# Fitting an antibody to a charged helical surface

How does an antibody grip a surface where positive, negative and oily side chains crowd together? That is the problem posed by this site on bacterial peptide chain release factor 1. Its helices place arginines close to glutamates and phenylalanines, so a side chain that suits one neighbour may sit badly with the next.

Target sequence: MIQNNQELKATLDRIERFEKQVEKLRQVETNPRNYKLSAGGFLAEIDRMNLEVREYLSIHPNELVEQDAEVNA

Starting antibody Fv: VH: QVQLVQSGAEVKKPGASVKVSCKAFGYTDGGYSIHWVRQAPGQGLEWVGWIRPGTGRKNYAQKFQGRVTMTRDTSISTAYMELSRLRSDDTAVYYCARLDYSEYALDIWGQGTMVTVSS VL: DIQMTQSPSSVSASVGDRVTIACRASESISVYLNWYQQRPGKAPQLLIYAAIFLQSGVPSRFSGSGSGTDFTLTINSLQPEDFATYYCQQGNRNSSTFGGGTKLEIK

Computed backbone of the complex, before any changes:
Amino acid sequence: MIQNNQELKATLDRIERFEKQVEKLRQVETNPRNYKLSAGGFLAEIDRMNLEVREYLSIHPNELVEQDAEVNA
Amino acid sequence: QVQLVQSGAEVKKPGASVKVSCKAFGYTDGGYSIHWVRQAPGQGLEWVGWIRPGTGRKNYAQKFQGRVTMTRDTSISTAYMELSRLRSDDTAVYYCARLDYSEYALDIWGQGTMVTVSS
Amino acid sequence: DIQMTQSPSSVSASVGDRVTIACRASESISVYLNWYQQRPGKAPQLLIYAAIFLQSGVPSRFSGSGSGTDFTLTINSLQPEDFATYYCQQGNRNSSTFGGGTKLEIK
Repeated sequence: MIQNNQELKATLDRIERFEKQVEKLRQVETNPRNYKLSAGGFLAEIDRMNLEVREYLSIHPNELVEQDAEVNA
Repeated sequence: QVQLVQSGAEVKKPGASVKVSCKAFGYTDGGYSIHWVRQAPGQGLEWVGWIRPGTGRKNYAQKFQGRVTMTRDTSISTAYMELSRLRSDDTAVYYCARLDYSEYALDIWGQGTMVTVSS
Repeated sequence: DIQMTQSPSSVSASVGDRVTIACRASESISVYLNWYQQRPGKAPQLLIYAAIFLQSGVPSRFSGSGSGTDFTLTINSLQPEDFATYYCQQGNRNSSTFGGGTKLEIK
């Protein structure tokens, strides 16, 4: 779950990396069955990550619960 | 250059506690967690738990629940792992490692801290 | 917890050989499978993340494949520096798990 803007940026970077991998597979994989197997995991994970991003962005920064750096040993 | 530097080797008796430190150099972002991984002599890697330095959130492997405490001091970029009620089978090298959330992988490892528990 | 089963536990090979190491998860971990190399006396080093992505500086003779539960690491022309122990790891969940390791020895 994304908890701050640094995690948001990391998640957006990972989405982009996975999208580029799928784009590469579309160019180099000629067998449709192999493409579906190879790309399916990345596509499903892209969907999941986009939902996390959407959920985080749906909350105004002033409504986020801030935690101290020394929260609960 | 990004690196994690750990505290020195420890020798302990059974029943004692040990606290290992892991200081981060060369980076400042909070898009990561610090994981602790141990390796008994001649054995494989065993995950102990993680702490998110930015929030202080943590999670421990079930095996270590109740014996391990992970903390951090963000003012000096340092994470700690404390293991209590030591037994001889806790003898291991204890590594800290950074999980970077853009890779979701342990991309930077400390040098390891040997903890020896003997009577 | 997710169990990671790695096979074989050891393999003997010669320089120039092709070696394949398998890793199986007890339930789907999507693409979140990492590979690490550990040379004797050294800390582990990240080799591959998200099943197939080579970490910066890793030679192209290393490759990964798989998704879901079945994953493979391949080394396509063994070099002397590749004789080490290799670990798979799932790390996208609240907890993490390593495979038991595969020791790659010179024949």

Residues are numbered sequentially along each chain, without an antibody numbering scheme. Every structure and every shift in binding described here comes from computation, and none has been checked by experiment.

## Round 1: light-chain p.Tyr32Glu

Light-chain p.Tyr32Glu, in CDR-L1, is predicted to boost binding greatly. The tyrosine rests against target Phe18 and Glu45 and hydrogen-bonds to the latter. The glutamate gives up Phe18 and sits near the like charge of Glu45, but it forms a salt bridge with target Arg14, which plausibly outweighs the repulsion.

The antibody also shifts, gaining heavy-chain hydrogen bonds to target Met1, Gln3 and Asn4, so the benefit may not be purely local. The change is carried forward.

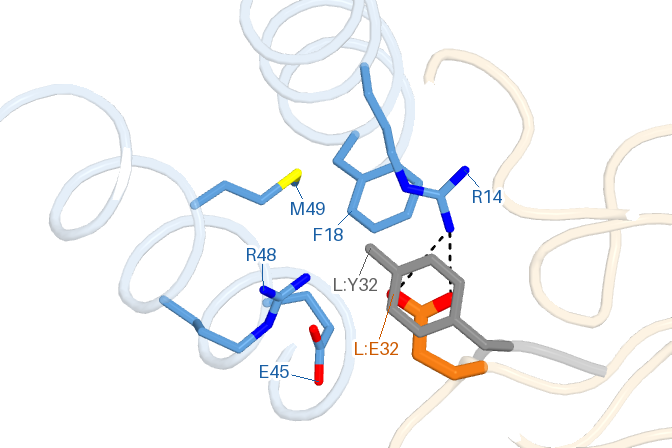
Light-chain p.Tyr32Glu, with the old side chain in gray, the new one in orange, and target residues including Arg14, Phe18 and Glu45 in blue. Only one of the repeated predictions is pictured each time, with dashes for its possible hydrogen bonds; a bond that most other predictions lack is treated as absent in the text.

## Round 2: heavy-chain p.Arg52Tyr

In CDR-H2, heavy-chain p.Arg52Tyr is predicted to diminish binding. The arginine forms a salt bridge with target Glu7, lies against Gln3 and hydrogen-bonds to the Met1 backbone. Tyrosine offers hydrogen bonds to target Asn4 and Glu7, but these neutral contacts seem a poor substitute for the charge pair. Arginine stays.

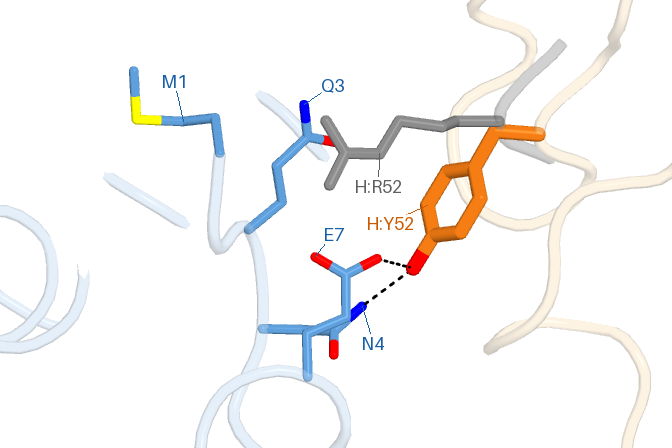
Heavy-chain p.Arg52Tyr beside target Met1, Gln3, Asn4 and Glu7.

## Round 3: heavy-chain p.Gly31Asp

Heavy-chain p.Gly31Asp is predicted to leave binding about the same. This CDR-H1 glycine only grazes target Gln6 and Glu7, and aspartate remains similarly peripheral. Hydrogen bonds from other heavy-chain residues to target Met1, Gln3 and Asn4 disappear at no evident cost. The change is not kept.

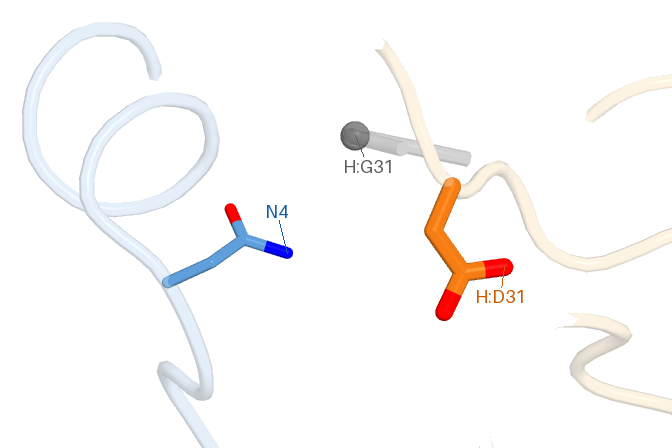
Heavy-chain p.Gly31Asp near target Asn4, with the old binder laid onto the new pose.

## Round 4: heavy-chain p.Glu103Tyr

With heavy-chain p.Glu103Tyr, in CDR-H3, predicted binding holds steady. The glutamate's backbone hydrogen bond to target Arg14 gives way to tyrosine packing against Arg17. Neighbouring heavy-chain Ser102 likewise moves its backbone hydrogen bond from Arg14 to Arg17. This looks like an even trade, and glutamate is retained.

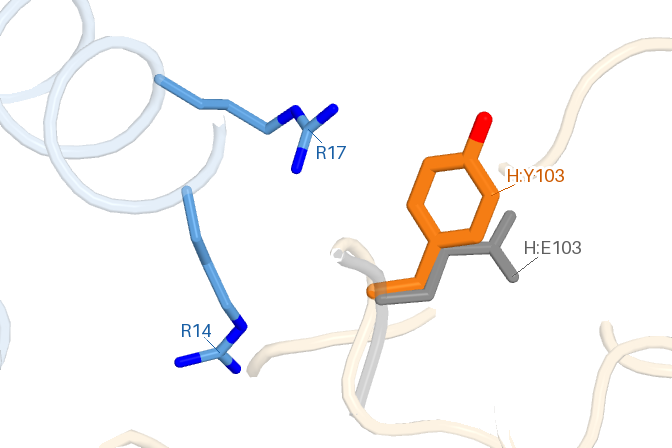
Heavy-chain p.Glu103Tyr with target Arg14 and Arg17.

## Round 5: light-chain p.Val31Tyr/p.Tyr49Asp/p.Arg93Asp

Together, light-chain p.Val31Tyr/p.Tyr49Asp/p.Arg93Asp are predicted to diminish binding sharply. Beforehand, light-chain Val31 nestles against target Phe18, Gly41 and Phe42, light-chain Tyr49 engages target Arg17, and light-chain Arg93 forms salt bridges with target Glu45 and Glu52.

The variant cannot be placed reliably on the target, so its contacts are unknown. A bulky ring in the valine's niche, or an acid facing glutamates, could be responsible, but no single change can be blamed. All are discarded.

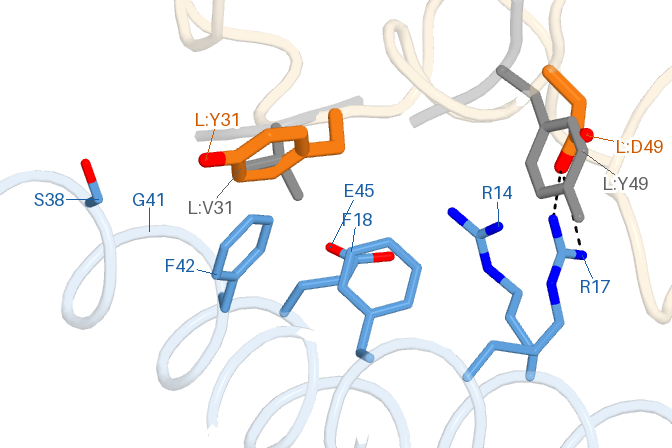
Light-chain p.Val31Tyr/p.Tyr49Asp with target residues including Arg17, Phe18, Gly41 and Phe42.

## Round 6: heavy-chain p.Gly31Ser

Heavy-chain p.Gly31Ser makes little difference to predicted binding. Serine settles against target Gln6 and Glu7, which glycine hardly reaches, while heavy-chain Gly30 loses its backbone hydrogen bond to target Asn4. These effects may cancel, and the best design so far keeps its glycine.

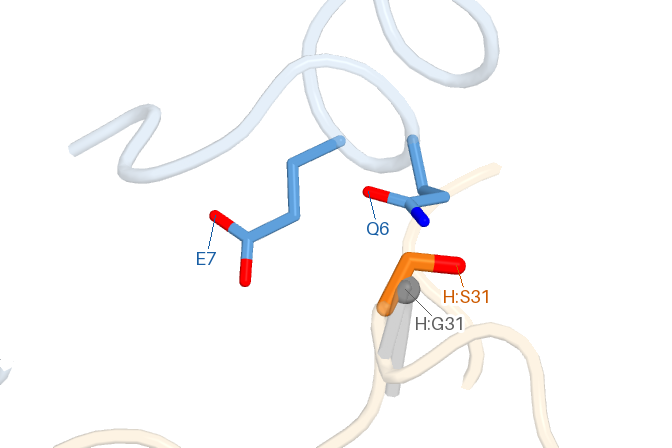
Heavy-chain p.Gly31Ser next to target Gln6 and Glu7.

## Round 7: light-chain p.Glu32Lys/p.Ala50Phe/p.Arg93Trp

The light-chain combination p.Glu32Lys/p.Ala50Phe/p.Arg93Trp is predicted to diminish binding greatly. Lysine trades the salt bridge to target Arg14 for one to Glu45, and approaches the positive target Arg48. In CDR-L2, phenylalanine keeps alanine's contact with target Phe18 and adds Arg14. In CDR-L3, tryptophan touches target Met1 in place of arginine's salt bridges to Glu45 and Glu52.

Losing the established charge pairs is a likely cost, though the changes cannot be separated. None is kept.

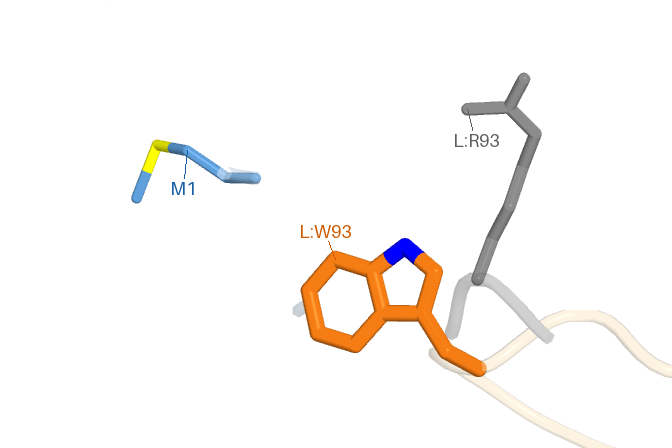
Light-chain p.Arg93Trp near target Met1, with the old binder laid onto the new pose.

## Round 8: heavy-chain p.Arg52His and light-chain p.Ala50Asp/p.Arg93Tyr

Combining heavy-chain p.Arg52His with light-chain p.Ala50Asp/p.Arg93Tyr is predicted to diminish binding steeply. The aspartate looks well placed, forming salt bridges with target Arg14 and Arg17 while still touching Phe18. However, histidine reduces the target Glu7 salt bridge to a hydrogen bond, and tyrosine leaves target Glu45 and Glu52 for Met1. Removing both arginines may cost more than the aspartate could supply. The set is dropped.

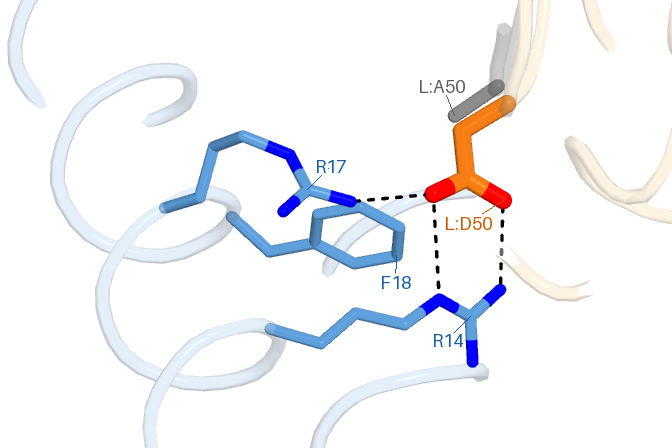
Light-chain p.Ala50Asp with target Arg14, Arg17 and Phe18.

## Round 9: heavy-chain p.Gly30Thr

Binding is predicted to stay level with heavy-chain p.Gly30Thr. This CDR-H1 position hydrogen-bonds to target Asn4 through its backbone, which either residue can provide. A new contact between heavy-chain Thr55 and target Glu66 brings no clear benefit, and glycine remains.

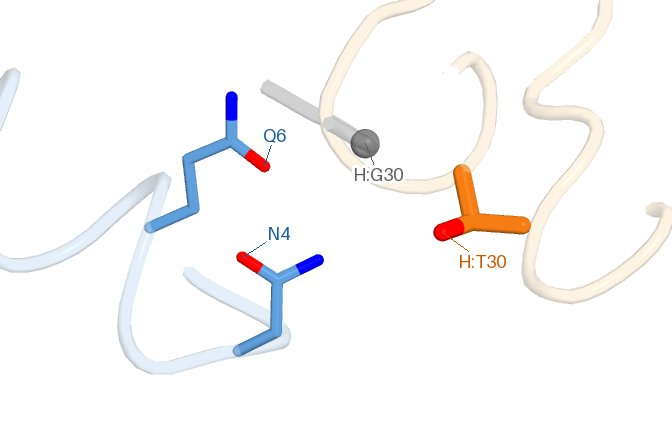
Heavy-chain p.Gly30Thr beside target Asn4 and Gln6.

## Round 10: heavy-chain p.Asp29Ser/p.Arg57His and light-chain p.Tyr49Trp

Heavy-chain p.Asp29Ser/p.Arg57His with light-chain p.Tyr49Trp is predicted to boost binding. The CDR-H1 serine, like the aspartate before it, only brushes the target. In CDR-H2, histidine hydrogen-bonds to target Gln3, which arginine scarcely reaches. In the light-chain framework, tryptophan gives up tyrosine's hydrogen bond to target Arg17 but lies against both Arg14 and Arg17.

A broad aromatic ring generally suits arginine's flat charged group, although the pose also shifts and this round alone cannot assign credit. All three changes enter the best design so far.

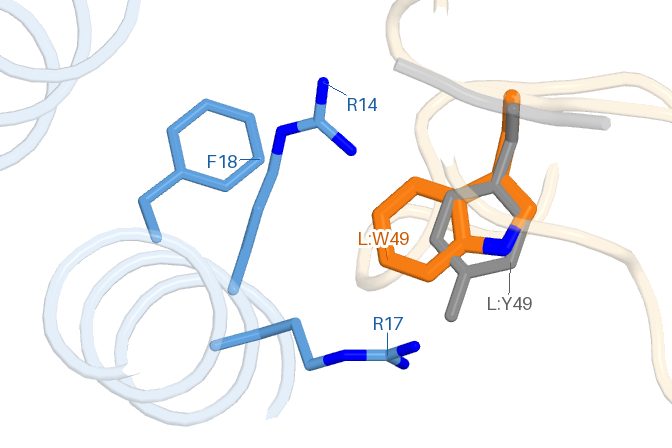
Light-chain p.Tyr49Trp with target Arg14, Arg17 and Phe18.

## Round 11: heavy-chain p.Arg52Tyr/p.Tyr101Ser

The heavy-chain pair p.Arg52Tyr/p.Tyr101Ser is predicted to diminish binding. Both positions meet target Glu7. At position 52, the salt bridge gives way to hydrogen bonding and packing, while at position 101 in CDR-H3, the small serine loses most of the ring's contact. A looser hold on Glu7 is a reasonable explanation, and neither change is kept.

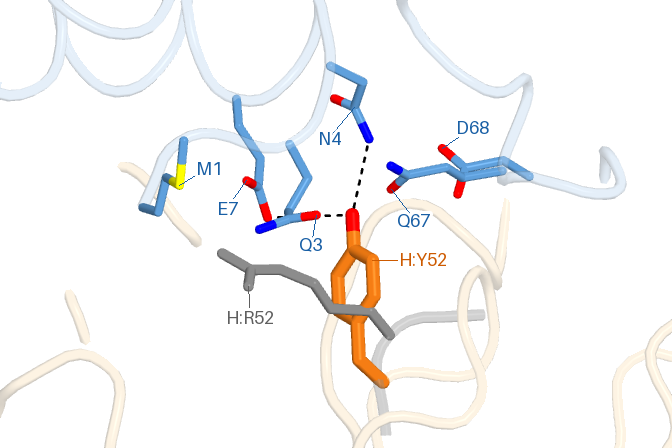
Heavy-chain p.Arg52Tyr among target residues including Met1, Gln3, Asn4 and Glu7.

## Round 12: heavy-chain p.Arg52Tyr and light-chain p.Glu32Met

Pairing heavy-chain p.Arg52Tyr with light-chain p.Glu32Met is predicted to diminish binding severely. Tyrosine still touches target Gln3 and Glu7, and methionine still touches target Glu45, but the salt bridges to Glu7 and Arg14 both vanish. The pose shifts, and CDR-H1 loses backbone hydrogen bonds to target Asn4 and Gln6. Filling the space apparently does not replace matching the charges. Both changes are rejected.

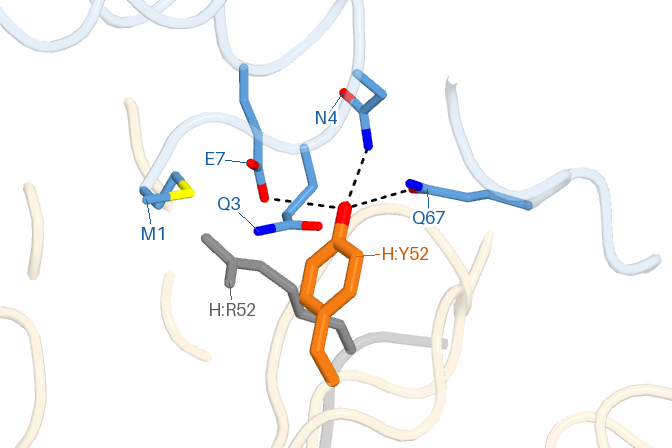
Heavy-chain p.Arg52Tyr with target Met1, Gln3, Asn4, Glu7 and Gln67.

## Round 13: light-chain p.Trp49Tyr

The reversal light-chain p.Trp49Tyr is predicted to diminish binding. Tyrosine recovers its hydrogen bond to target Arg17 but lacks tryptophan's contact with Arg14. This isolates one change from round 10 and suggests that, in this setting, covering both arginines is worth more than the hydrogen bond. Tryptophan stays.

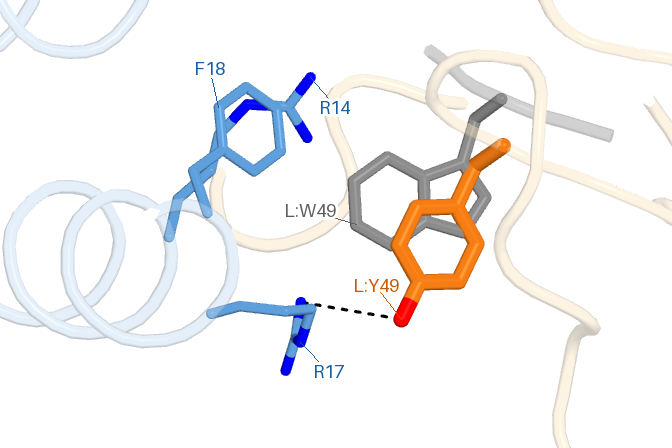
Light-chain p.Trp49Tyr beside target Arg14, Arg17 and Phe18.

## Round 14: heavy-chain p.Arg52Tyr/p.His57Arg and light-chain p.Glu32Met

Heavy-chain p.Arg52Tyr/p.His57Arg plus light-chain p.Glu32Met is predicted to diminish binding. As in round 12, the salt bridges to target Glu7 and Arg14 disappear and the pose moves. Restoring arginine at heavy-chain position 57 also removes histidine's hydrogen bond to target Gln3. The penalty is nevertheless milder than in round 12, which the contacts do not readily explain. Nothing is carried forward.

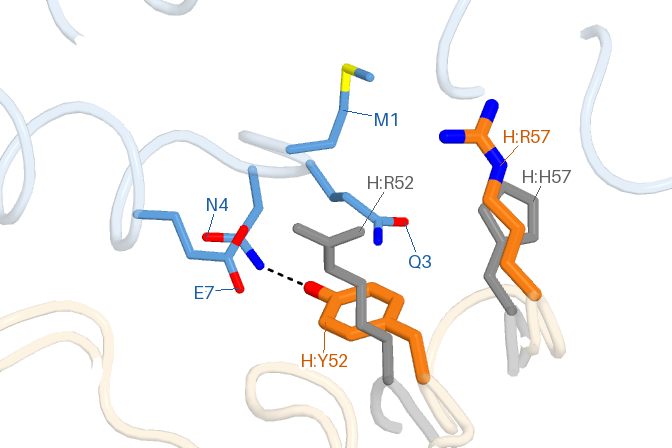
Heavy-chain p.Arg52Tyr/p.His57Arg with target Met1, Gln3, Asn4 and Glu7.

## Round 15: heavy-chain p.Arg52Tyr

Made alone on the best design so far, heavy-chain p.Arg52Tyr is again predicted to diminish binding. Arginine's contacts with target Met1, Gln3 and Glu7 give way to a hydrogen bond to Asn4, and nearby heavy-chain hydrogen bonds break as the pose shifts. The larger drop in round 12 suggests that replacing light-chain Glu32 carries its own cost there. Arginine is retained.

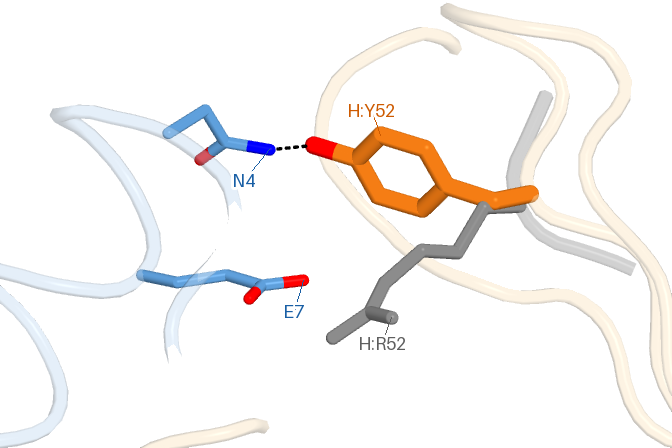
Heavy-chain p.Arg52Tyr near target Asn4 and Glu7, with the old binder laid onto the new pose.

## Round 16: heavy-chain p.Thr55Asn/p.Ser102Tyr

Heavy-chain p.Thr55Asn/p.Ser102Tyr is predicted to boost binding. In CDR-H2, threonine's contacts with target Gln3 and Gln67 give way to an asparagine that only skims the surface. In CDR-H3, serine touches target Ala10, whereas tyrosine spreads across Asp13, Arg14 and Arg17 and preserves the backbone hydrogen bond to Arg14.

Heavy-chain Tyr104 also comes to rest on target Arg14, while light-chain Trp49 loses its contact with both arginines. CDR-H3 appears to take over that patch, though neither change is tested alone. Both are kept.

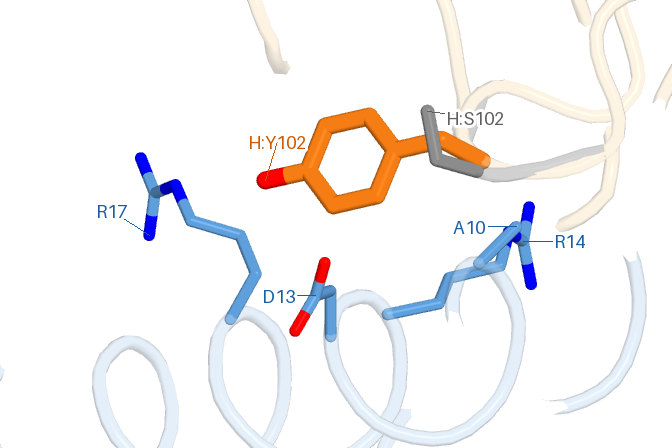
Heavy-chain p.Ser102Tyr with target Ala10, Asp13, Arg14 and Arg17.

## The resulting design

The overall best design comes from round 16 and carries heavy-chain p.Asp29Ser/p.Thr55Asn/p.Arg57His/p.Ser102Tyr and light-chain p.Tyr32Glu/p.Tyr49Trp. Together, these changes are predicted to boost binding greatly over the start, with a confidently modelled interface.

Final sequence: VH: QVQLVQSGAEVKKPGASVKVSCKAFGYTSGGYSIHWVRQAPGQGLEWVGWIRPGNGHKNYAQKFQGRVTMTRDTSISTAYMELSRLRSDDTAVYYCARLDYYEYALDIWGQGTMVTVSS VL: DIQMTQSPSSVSASVGDRVTIACRASESISVELNWYQQRPGKAPQLLIWAAIFLQSGVPSRFSGSGSGTDFTLTINSLQPEDFATYYCQQGNRNSSTFGGGTKLEIK

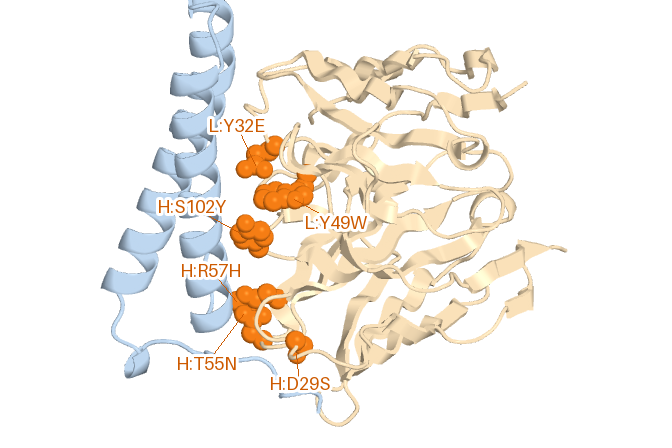
The whole final complex, with the target in pale blue, the binder in pale orange, and side chains that differ from the start as orange spheres.

## What this target wants from a binder

The predictions favor matched charges. The clearest cases are glutamate at light-chain position 32, facing target Arg14, and arginine at heavy-chain position 52, facing target Glu7. Light-chain Arg93, which pairs with target Glu52, also looks worth keeping, although it is only ever replaced alongside other changes.

They also favor aromatic cover over target Arg14 and Arg17, supplied first by light-chain Trp49 and finally by heavy-chain Tyr102, with heavy-chain Tyr104 alongside. Light-chain Val31, Ala50, Ile52 and Phe53 provide a nonpolar surface for the patch around target Phe18 and Phe42, though their individual contributions are untested. Heavy-chain positions 30 and 31 bond through their backbones, and the side chains tried there add nothing evident.

The changes to avoid, on these predictions, are those that trade an established salt bridge for neutral contacts, above all tyrosine at heavy-chain position 52, and combinations that remove or reverse the charges at light-chain positions 32 and 93.